Nanobody variants against a bacterial NUDIX hydrolase

The surface that this nanobody covers on a bacterial NUDIX hydrolase is built from loops and short stretches of strand. It presents aromatic rings, prolines and aliphatic side chains, along with lysines, arginines and a glycine-rich turn.

The target sequence is MNASAGVLMYRRGEEGIEVLLVHPGGPFWRRKDDGAWSVPKGLIEPGEDPDVAARREFEEEIGTPAAGDLLRLGTVRQSGGKVVEAFALEGDADATGISGGGTVEVEWPRGSGRILSFPEVDRAAWLTLPQARVKMLASQRPFLDRLEAHLRA

The starting nanobody is QVQLVESGGGLVQAGGSLRLSCAASGFTYDNYFIGWYRQAPGKQRELVAAIYTDGSTHYADFVEGRFTISRGNAKNTVYLQMNSLSVEDTAVYYCATLYFGSPDEYKEYWGQGTQVTVSS

Predicted complex (target, then binder):
Amino acid sequence: MNASAGVLMYRRGEEGIEVLLVHPGGPFWRRKDDGAWSVPKGLIEPGEDPDVAARREFEEEIGTPAAGDLLRLGTVRQSGGKVVEAFALEGDADATGISGGGTVEVEWPRGSGRILSFPEVDRAAWLTLPQARVKMLASQRPFLDRLEAHLRA
Amino acid sequence: QVQLVESGGGLVQAGGSLRLSCAASGFTYDNYFIGWYRQAPGKQRELVAAIYTDGSTHYADFVEGRFTISRGNAKNTVYLQMNSLSVEDTAVYYCATLYFGSPDEYKEYWGQGTQVTVSS
Repeated sequence: MNASAGVLMYRRGEEGIEVLLVHPGGPFWRRKDDGAWSVPKGLIEPGEDPDVAARREFEEEIGTPAAGDLLRLGTVRQSGGKVVEAFALEGDADATGISGGGTVEVEWPRGSGRILSFPEVDRAAWLTLPQARVKMLASQRPFLDRLEAHLRA
Repeated sequence: QVQLVESGGGLVQAGGSLRLSCAASGFTYDNYFIGWYRQAPGKQRELVAAIYTDGSTHYADFVEGRFTISRGNAKNTVYLQMNSLSVEDTAVYYCATLYFGSPDEYKEYWGQGTQVTVSS
């Protein structure tokens, strides 16, 4: 089963806690904002611990090392069955000018031989928790609740 | 909920024309691609034509310039104009789109189909 790991970086801003999320690239998602954003994440490689995968994928997508102590936020299951594990990290990163991450290739229409190729991530942003709750994929929103609960504790 | 509804099928004599419509509704997400497929009895479903958001198109080789796919205005409707029809074009015609529930997961949506019958 495919499993992914990612880092939910947070910081304390003027309007409260902010989290760093990414937006998918390509023509299918370009005009979709609410419910489209996700933690920076990627597939866990064979033999790789989830926290190691999370740091690696964060740096690949954001361009800033995910250094520091991780707080385990647990897992969610996306509608297609993919499991995502997230780790919280207090930190800061420049969300502008994102150019990292890989490309996605999709044959569409099926049977055409025509391959669409586009960046996996086209932008990143720091969002307050209320903003993130609107913009984030519904399946991943529990990560925000878990972060908030840990920070109040 | 995304729904695709085909219309415009029917019985036509060889050499005739039909115009199929695919109406997409239930918008949480924009449709960037609409493809037409067909399936004759006992055969595999095959791509006929597709249109992309930028207006570019793709046609299967067997179309040979006889069909034209086009996009309607604000109704999210795609048309397939079929001219110079022959008996070999008899099939159920489906429209389809690719929908991503999340960036790393996708689902195909298909209409119920519309019958095109070409008599000799």

Residues are numbered sequentially along each chain, without an antibody numbering scheme. Every structure and outcome here reflects how a computational model sees the interface, and none was measured in a laboratory. Each design is made from the running best, initially the starting nanobody, and compared with it.

1. What does Y29D do, given that the binder's Tyr29 in CDR1 has no steady hold on the target? The prediction hardly moves. Asp29 finds no partner either, and although the neighbouring Asp30 gains a salt bridge to target Lys32, the mutation is not kept.

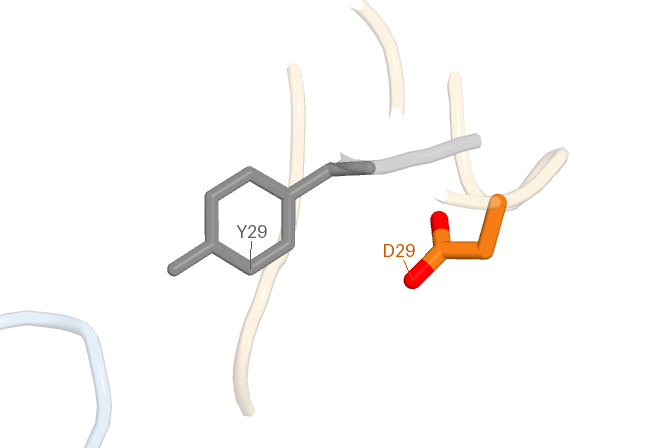
Y29D is shown with the old binder laid onto the new pose, the old side chain gray and the new one orange; target residues, blue in close-ups, are too distant to draw here. The close-ups each come from a single predicted structure, whose polar contacts are dashed; a bond that most other predictions lack is treated as absent in the text.

2. Is there room in CDR3 for A96W and P103W, where Ala96 grazes target Trp108 and Pro103 rests on target Pro24, Trp29 and Leu137? The pair is predicted to be tolerated, without a gain worth keeping. Binder Trp96 packs against Trp108, while Trp103 keeps the proline's partners and adds target Val22, Ser38 and Val121. The pose shifts, so the cost of accommodating the rings may offset the extra packing.

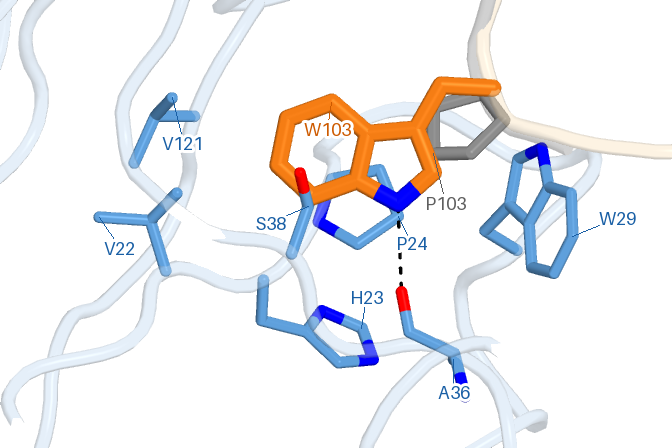
P103W is shown among target residues including Val22, Pro24, Trp29, Ser38 and Val121.

3. How does H58Y fare in CDR2, where the histidine lies against target Ser112? It comes out level with the running best. Tyr58 makes no lasting contact, which suggests that the touch on the serine is worth little.

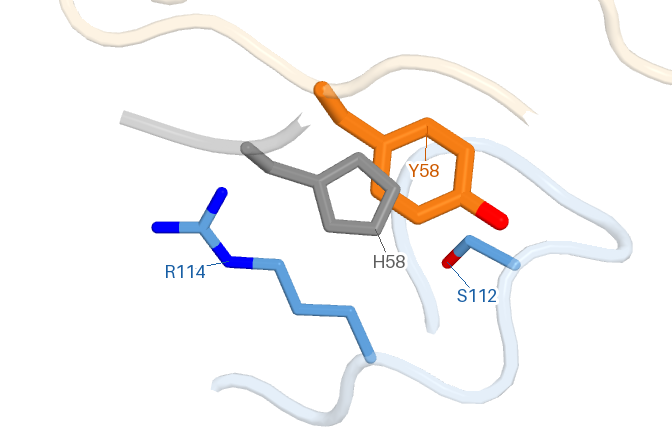
H58Y appears beside target Ser112 and Arg114.

4. What follows from combining A50R in CDR2 with D104S in CDR3? Ala50 sits against target Pro109, while Asp104 forms salt bridges with target Lys41 and Lys82 and a hydrogen bond with Gln78. This design is predicted to bind worse, and it cannot be placed reliably on the target. Serine gives up the charge that matches the lysines, and arginine may crowd the proline, but either mutation could be responsible.

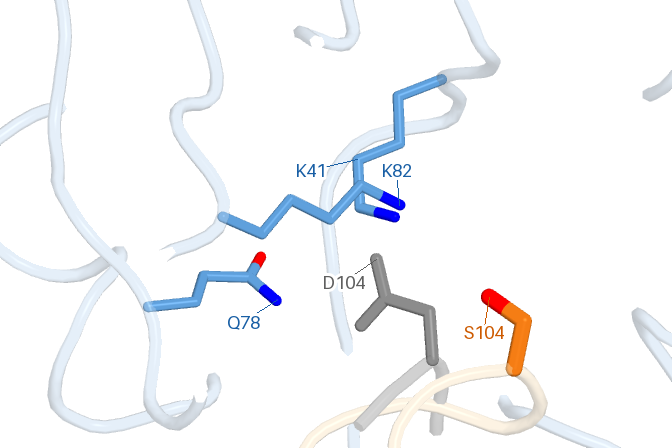
D104S is shown with target Lys41, Gln78 and Lys82.

5. Does D30W matter at a CDR1 position where aspartate only brushes target Lys32? The modelled interaction stays about as strong. Tryptophan also just skims that lysine, so its large ring apparently finds little to cover.

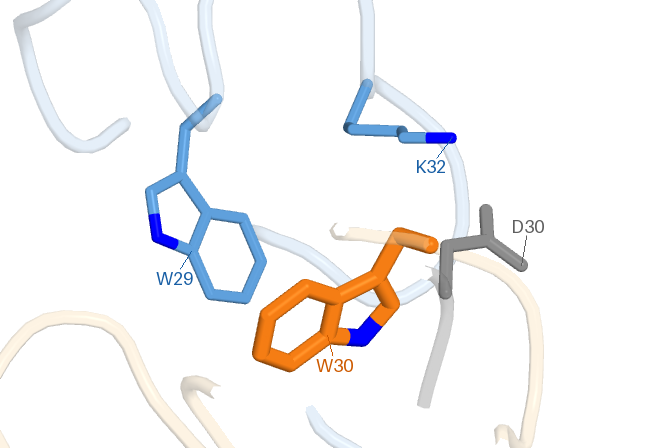
D30W is shown near target Trp29 and Lys32, with the old binder laid onto the new pose.

6. What about Y32V with L98K, when Tyr32 in CDR1 has no regular target partner and Leu98 in CDR3 leans on target Trp108? The design comes out behind in the prediction, with no dependable pose to inspect. Putting a charge where leucine meets a hydrophobic ring could be costly, though losing the tyrosine might also unsettle CDR1.

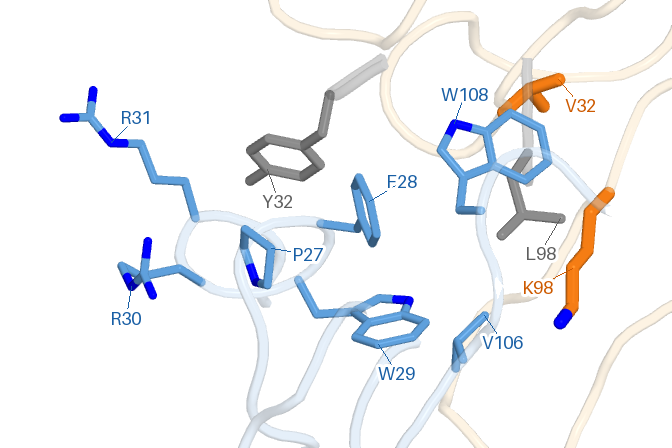
L98K and Y32V appear with target residues including Phe28, Trp29, Val106 and Trp108.

7. How does Y52W compare, given that Tyr52 in CDR2 hydrogen-bonds to the backbone of target Trp108 and both bonds and packs with target Arg114? It is neither superior nor inferior by the score. Trp52 lies against target Trp108 and Leu116, and binder Asn31 gains a hydrogen bond to the backbone of target Phe28. The new contacts seem to roughly repay the lost ones.

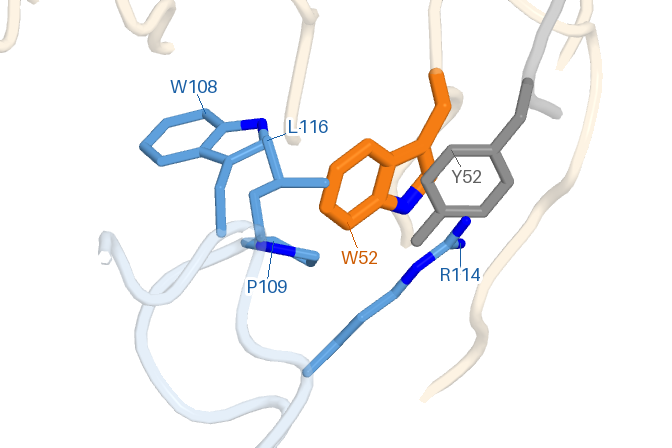
Y52W is shown with target Trp108, Pro109, Arg114 and Leu116.

8. What happens when CDR3 takes L98M and E105N together? Leu98 touches target Trp108, and Glu105 packs and hydrogen-bonds with target Gln78 and the backbone of Gly80. The prediction is about even, although the pose is too uncertain to read contacts from. Methionine remains hydrophobic and asparagine can still form hydrogen bonds, which may explain the tolerance.

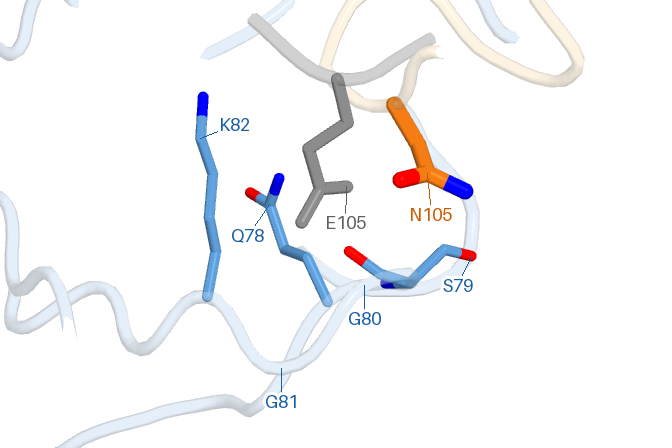
E105N appears beside the target stretch from Gln78 to Lys82.

9. Does Y32W change anything by enlarging a CDR1 ring that has no steady target contact? Predicted binding is much the same, again without a trustworthy pose, so contacts offer no explanation. The starting nanobody is still the running best.

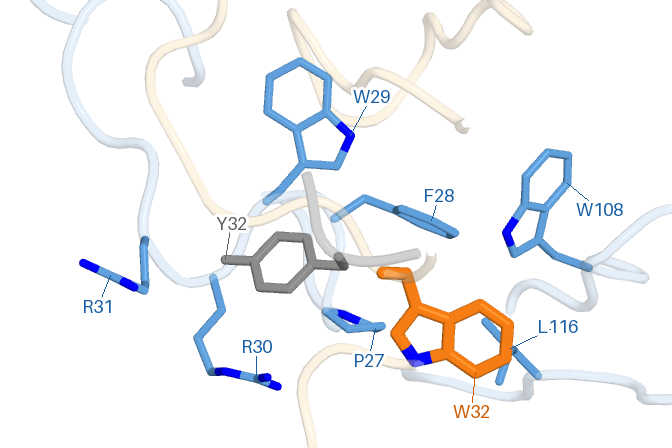
Y32W is shown near target residues including Phe28, Trp29 and Trp108, with the variant laid onto the earlier design's pose.

10. What does G101T do to CDR3, where glycine lightly touches target Trp29 and Leu137? It is predicted to be tolerated, and is not carried forward. Thr101 only grazes target Ser79, while binder His58 gains packing against target Arg114. The loop apparently does not depend on glycine's flexibility here.

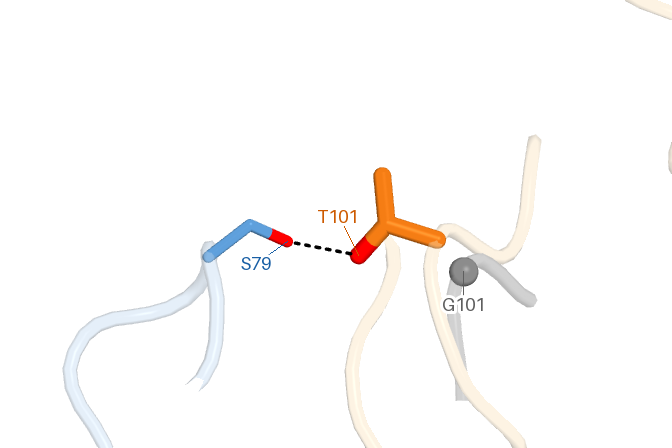
G101T is shown next to target Ser79.

11. Can one methylene group matter, as when E108D shortens the CDR3 glutamate that forms a salt bridge with target Arg110? This design comes out ahead in the prediction and becomes the running best. Binder Asp108 keeps the salt bridge and also packs against the arginine, although binder Ser102 loses its contact with target Leu137. The shorter acid may hold the same charge pair more snugly, with less flexibility to give up.

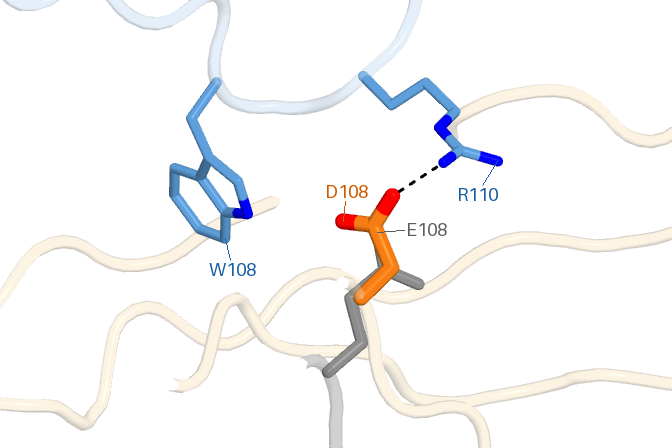
Binder mutation E108D appears with target Trp108 and Arg110.

12. What comes of F33L in CDR1, where phenylalanine lies against target Phe28, Trp108 and Leu116? The modelled interaction gets far stronger, and the mutation joins E108D in the running best. Leu33 keeps Phe28 and Trp108 but no longer reaches Leu116. Binder Thr53 now meets target Pro27 and Phe28, and binder Phe100 reaches target Val104. In exchange, binder Leu47 leaves target Ser112 and binder Tyr52 loses its bond to the Trp108 backbone. A smaller hydrophobic side chain probably lets the surrounding loops settle more closely around the target's rings.

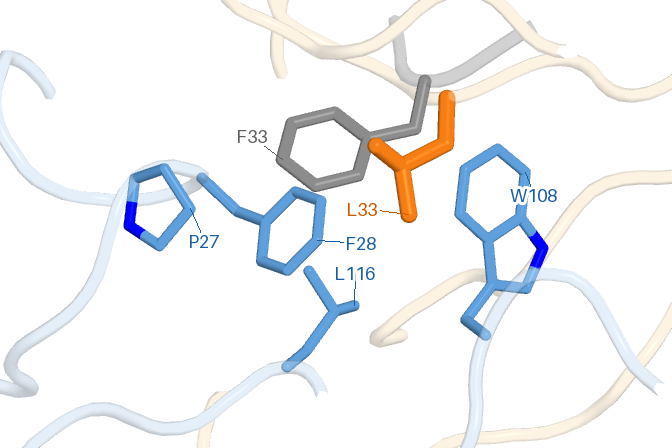
F33L is shown with target Pro27, Phe28, Trp108 and Leu116.

13. Where do S102G and D108E leave CDR3? In the running best, Ser102 hydrogen-bonds to target Gln78 and again touches target Leu137, while Asp108 pairs with target Arg110. The design is predicted to bind far worse, and no reliable pose emerges. Returning to glutamate undoes an earlier gain, and glycine removes a hydroxyl and may loosen the loop, but their shares of the loss cannot be separated.

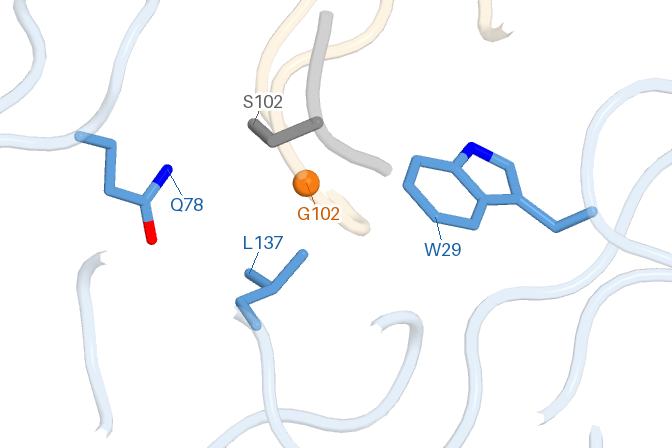
S102G appears with target Trp29, Gln78 and Leu137.

14. What if CDR3 instead receives F100Q and D104E? Phe100 packs among target Phe28, Val104 and Phe118, and binder Asp104 engages target Lys41, Lys82 and Gln78. The result is far inferior by the score. Gln100 touches target Phe28 and Trp29 and hydrogen-bonds to the latter, but lets go of Val104 and Phe118. Glu104 retains the salt bridge to Lys41 and loses the one to Lys82. Binder Tyr106 moves onto the phenylalanine's former partners, evidently without making up the difference. Both poorer hydrophobic packing and the lost charge pair could contribute.

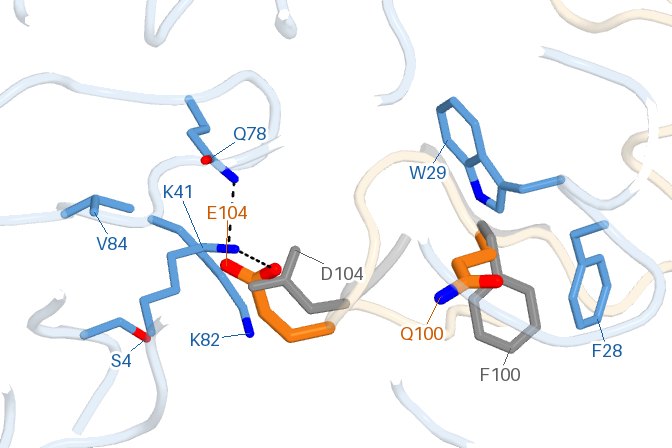
D104E and F100Q are shown with target residues including Phe28, Trp29, Lys41, Gln78 and Lys82.

15. How does F100D fare alone, replacing that same ring against target Phe28, Val104 and Phe118? It is predicted to be severely damaging. Asp100 merely brushes target Trp29, and binder Thr53 loses target Phe28, even as binder Leu98 and Tyr106 take over some of the vacated surface. This single mutation isolates position 100, where a short, charged side chain seems a poor substitute for a ring that covers a hydrophobic patch.

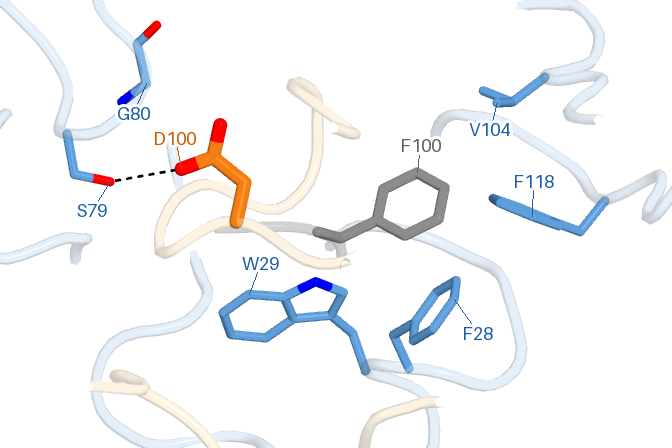
F100D appears with target residues including Phe28, Trp29, Val104 and Phe118.

16. What is the effect of T28I in CDR1 with G101P in CDR3, when Thr28 scarcely reaches target Lys32 and Gly101 skims target Trp29 and Ser79? The pair is predicted to be advantageous, and both enter the running best. Binder Ile28 packs against Trp29 and uses its backbone to hydrogen-bond with Lys32. Pro101 touches the target only lightly, but the backbone of its neighbour Phe100 gains a hydrogen bond to Trp29. Added hydrophobic contact, a stiffer CDR3 or both may account for the gain.

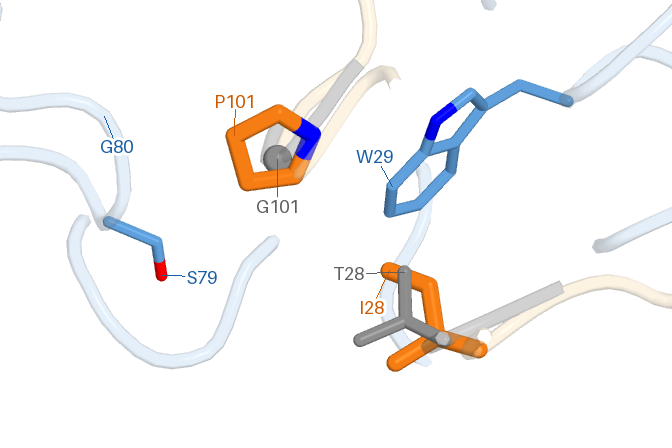
T28I and G101P are shown with target Trp29, Ser79 and Gly80.

17. What does P103Y bring to the CDR3 position that rests on target Pro24, Trp29 and Leu137? The modelled interaction gets weaker. Tyr103 keeps Pro24, reaches target Val22, Ser38, Glu120 and Val121, and hydrogen-bonds to target Glu61 and the Lys41 backbone. However, it leaves Trp29 and Leu137, and binder Asp104 loses its bond to target Gln78 and its packing against Lys82. Since tryptophan is tolerated here in design 2, albeit in different company, size alone is an unlikely cause. The tyrosine's new contacts may pull the loop away from more useful ones.

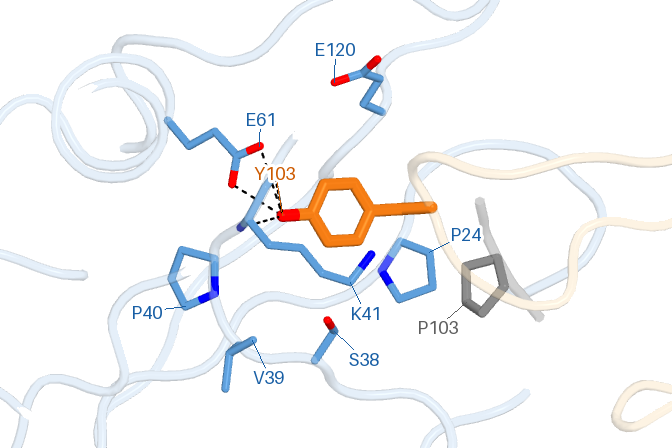
P103Y appears among target residues including Pro24, Ser38, Lys41, Glu61 and Glu120.

18. Does T97F matter at the base of CDR3, where threonine hardly touches target Trp108? The design falls far behind in the prediction. Phe97 has no steady target contact, and although binder His58 gains a hydrogen bond to target Arg114, CDR1 loses ground: Ile28 parts from target Trp29 and Lys32, and Tyr29 from target Phe28. The bulky ring probably acts indirectly, disturbing the packing that positions CDR1.

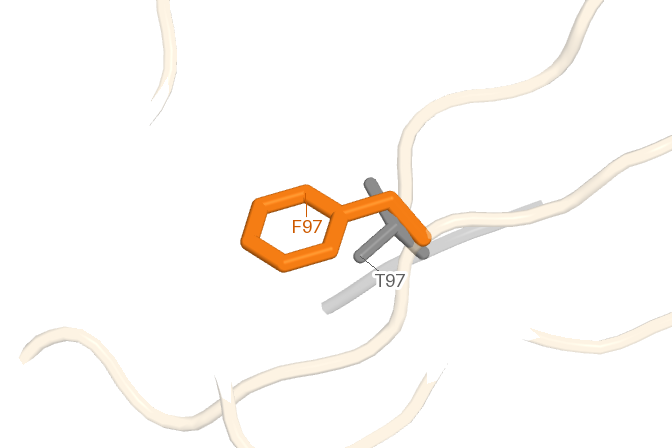
T97F is shown with the old binder laid onto the new pose, with no target residue close enough to draw.

The best design overall is design 16, which carries T28I, F33L, G101P and E108D. It is predicted to bind far better than the starting nanobody, and its interface is modelled with confidence.

Its sequence is QVQLVESGGGLVQAGGSLRLSCAASGFIYDNYLIGWYRQAPGKQRELVAAIYTDGSTHYADFVEGRFTISRGNAKNTVYLQMNSLSVEDTAVYYCATLYFPSPDEYKDYWGQGTQVTVSS

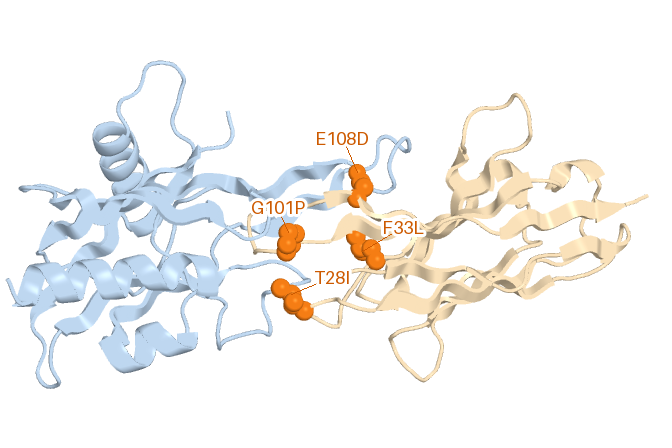
The whole final complex is shown with the target pale blue, the binder pale orange and the side chains that differ from the start as orange spheres.

What, then, does this target want from a binder? The predictions favor well-fitted hydrophobic side chains around target Phe28, Trp29 and Trp108. On the binder, that means an aromatic ring at position 100, leucine in preference to phenylalanine at 33, a nonpolar residue such as leucine at 98, and proline at 103. Binder Ile28 and Pro101 are favored as a pair.

Around that core, the predictions favor short acids facing the target's positive charges: binder Asp104 against target Lys41 and Lys82, and binder Asp108 against target Arg110. Hydrogen bonds complete the modelled interface, from binder Ser102 and Glu105 to target Gln78, from binder Tyr52 to target Arg114, and from binder Tyr37 to the backbone of target Arg110.

The clearest things to avoid in the binder are aspartate at 100, phenylalanine at 97 and tyrosine at 103. Positive charges at 50 or 98, glycine at 102 and replacements for Asp104 are also suspect, though each appears only alongside another mutation. Larger aromatic residues bring no predicted gain wherever they are tried, even when they touch more of the target.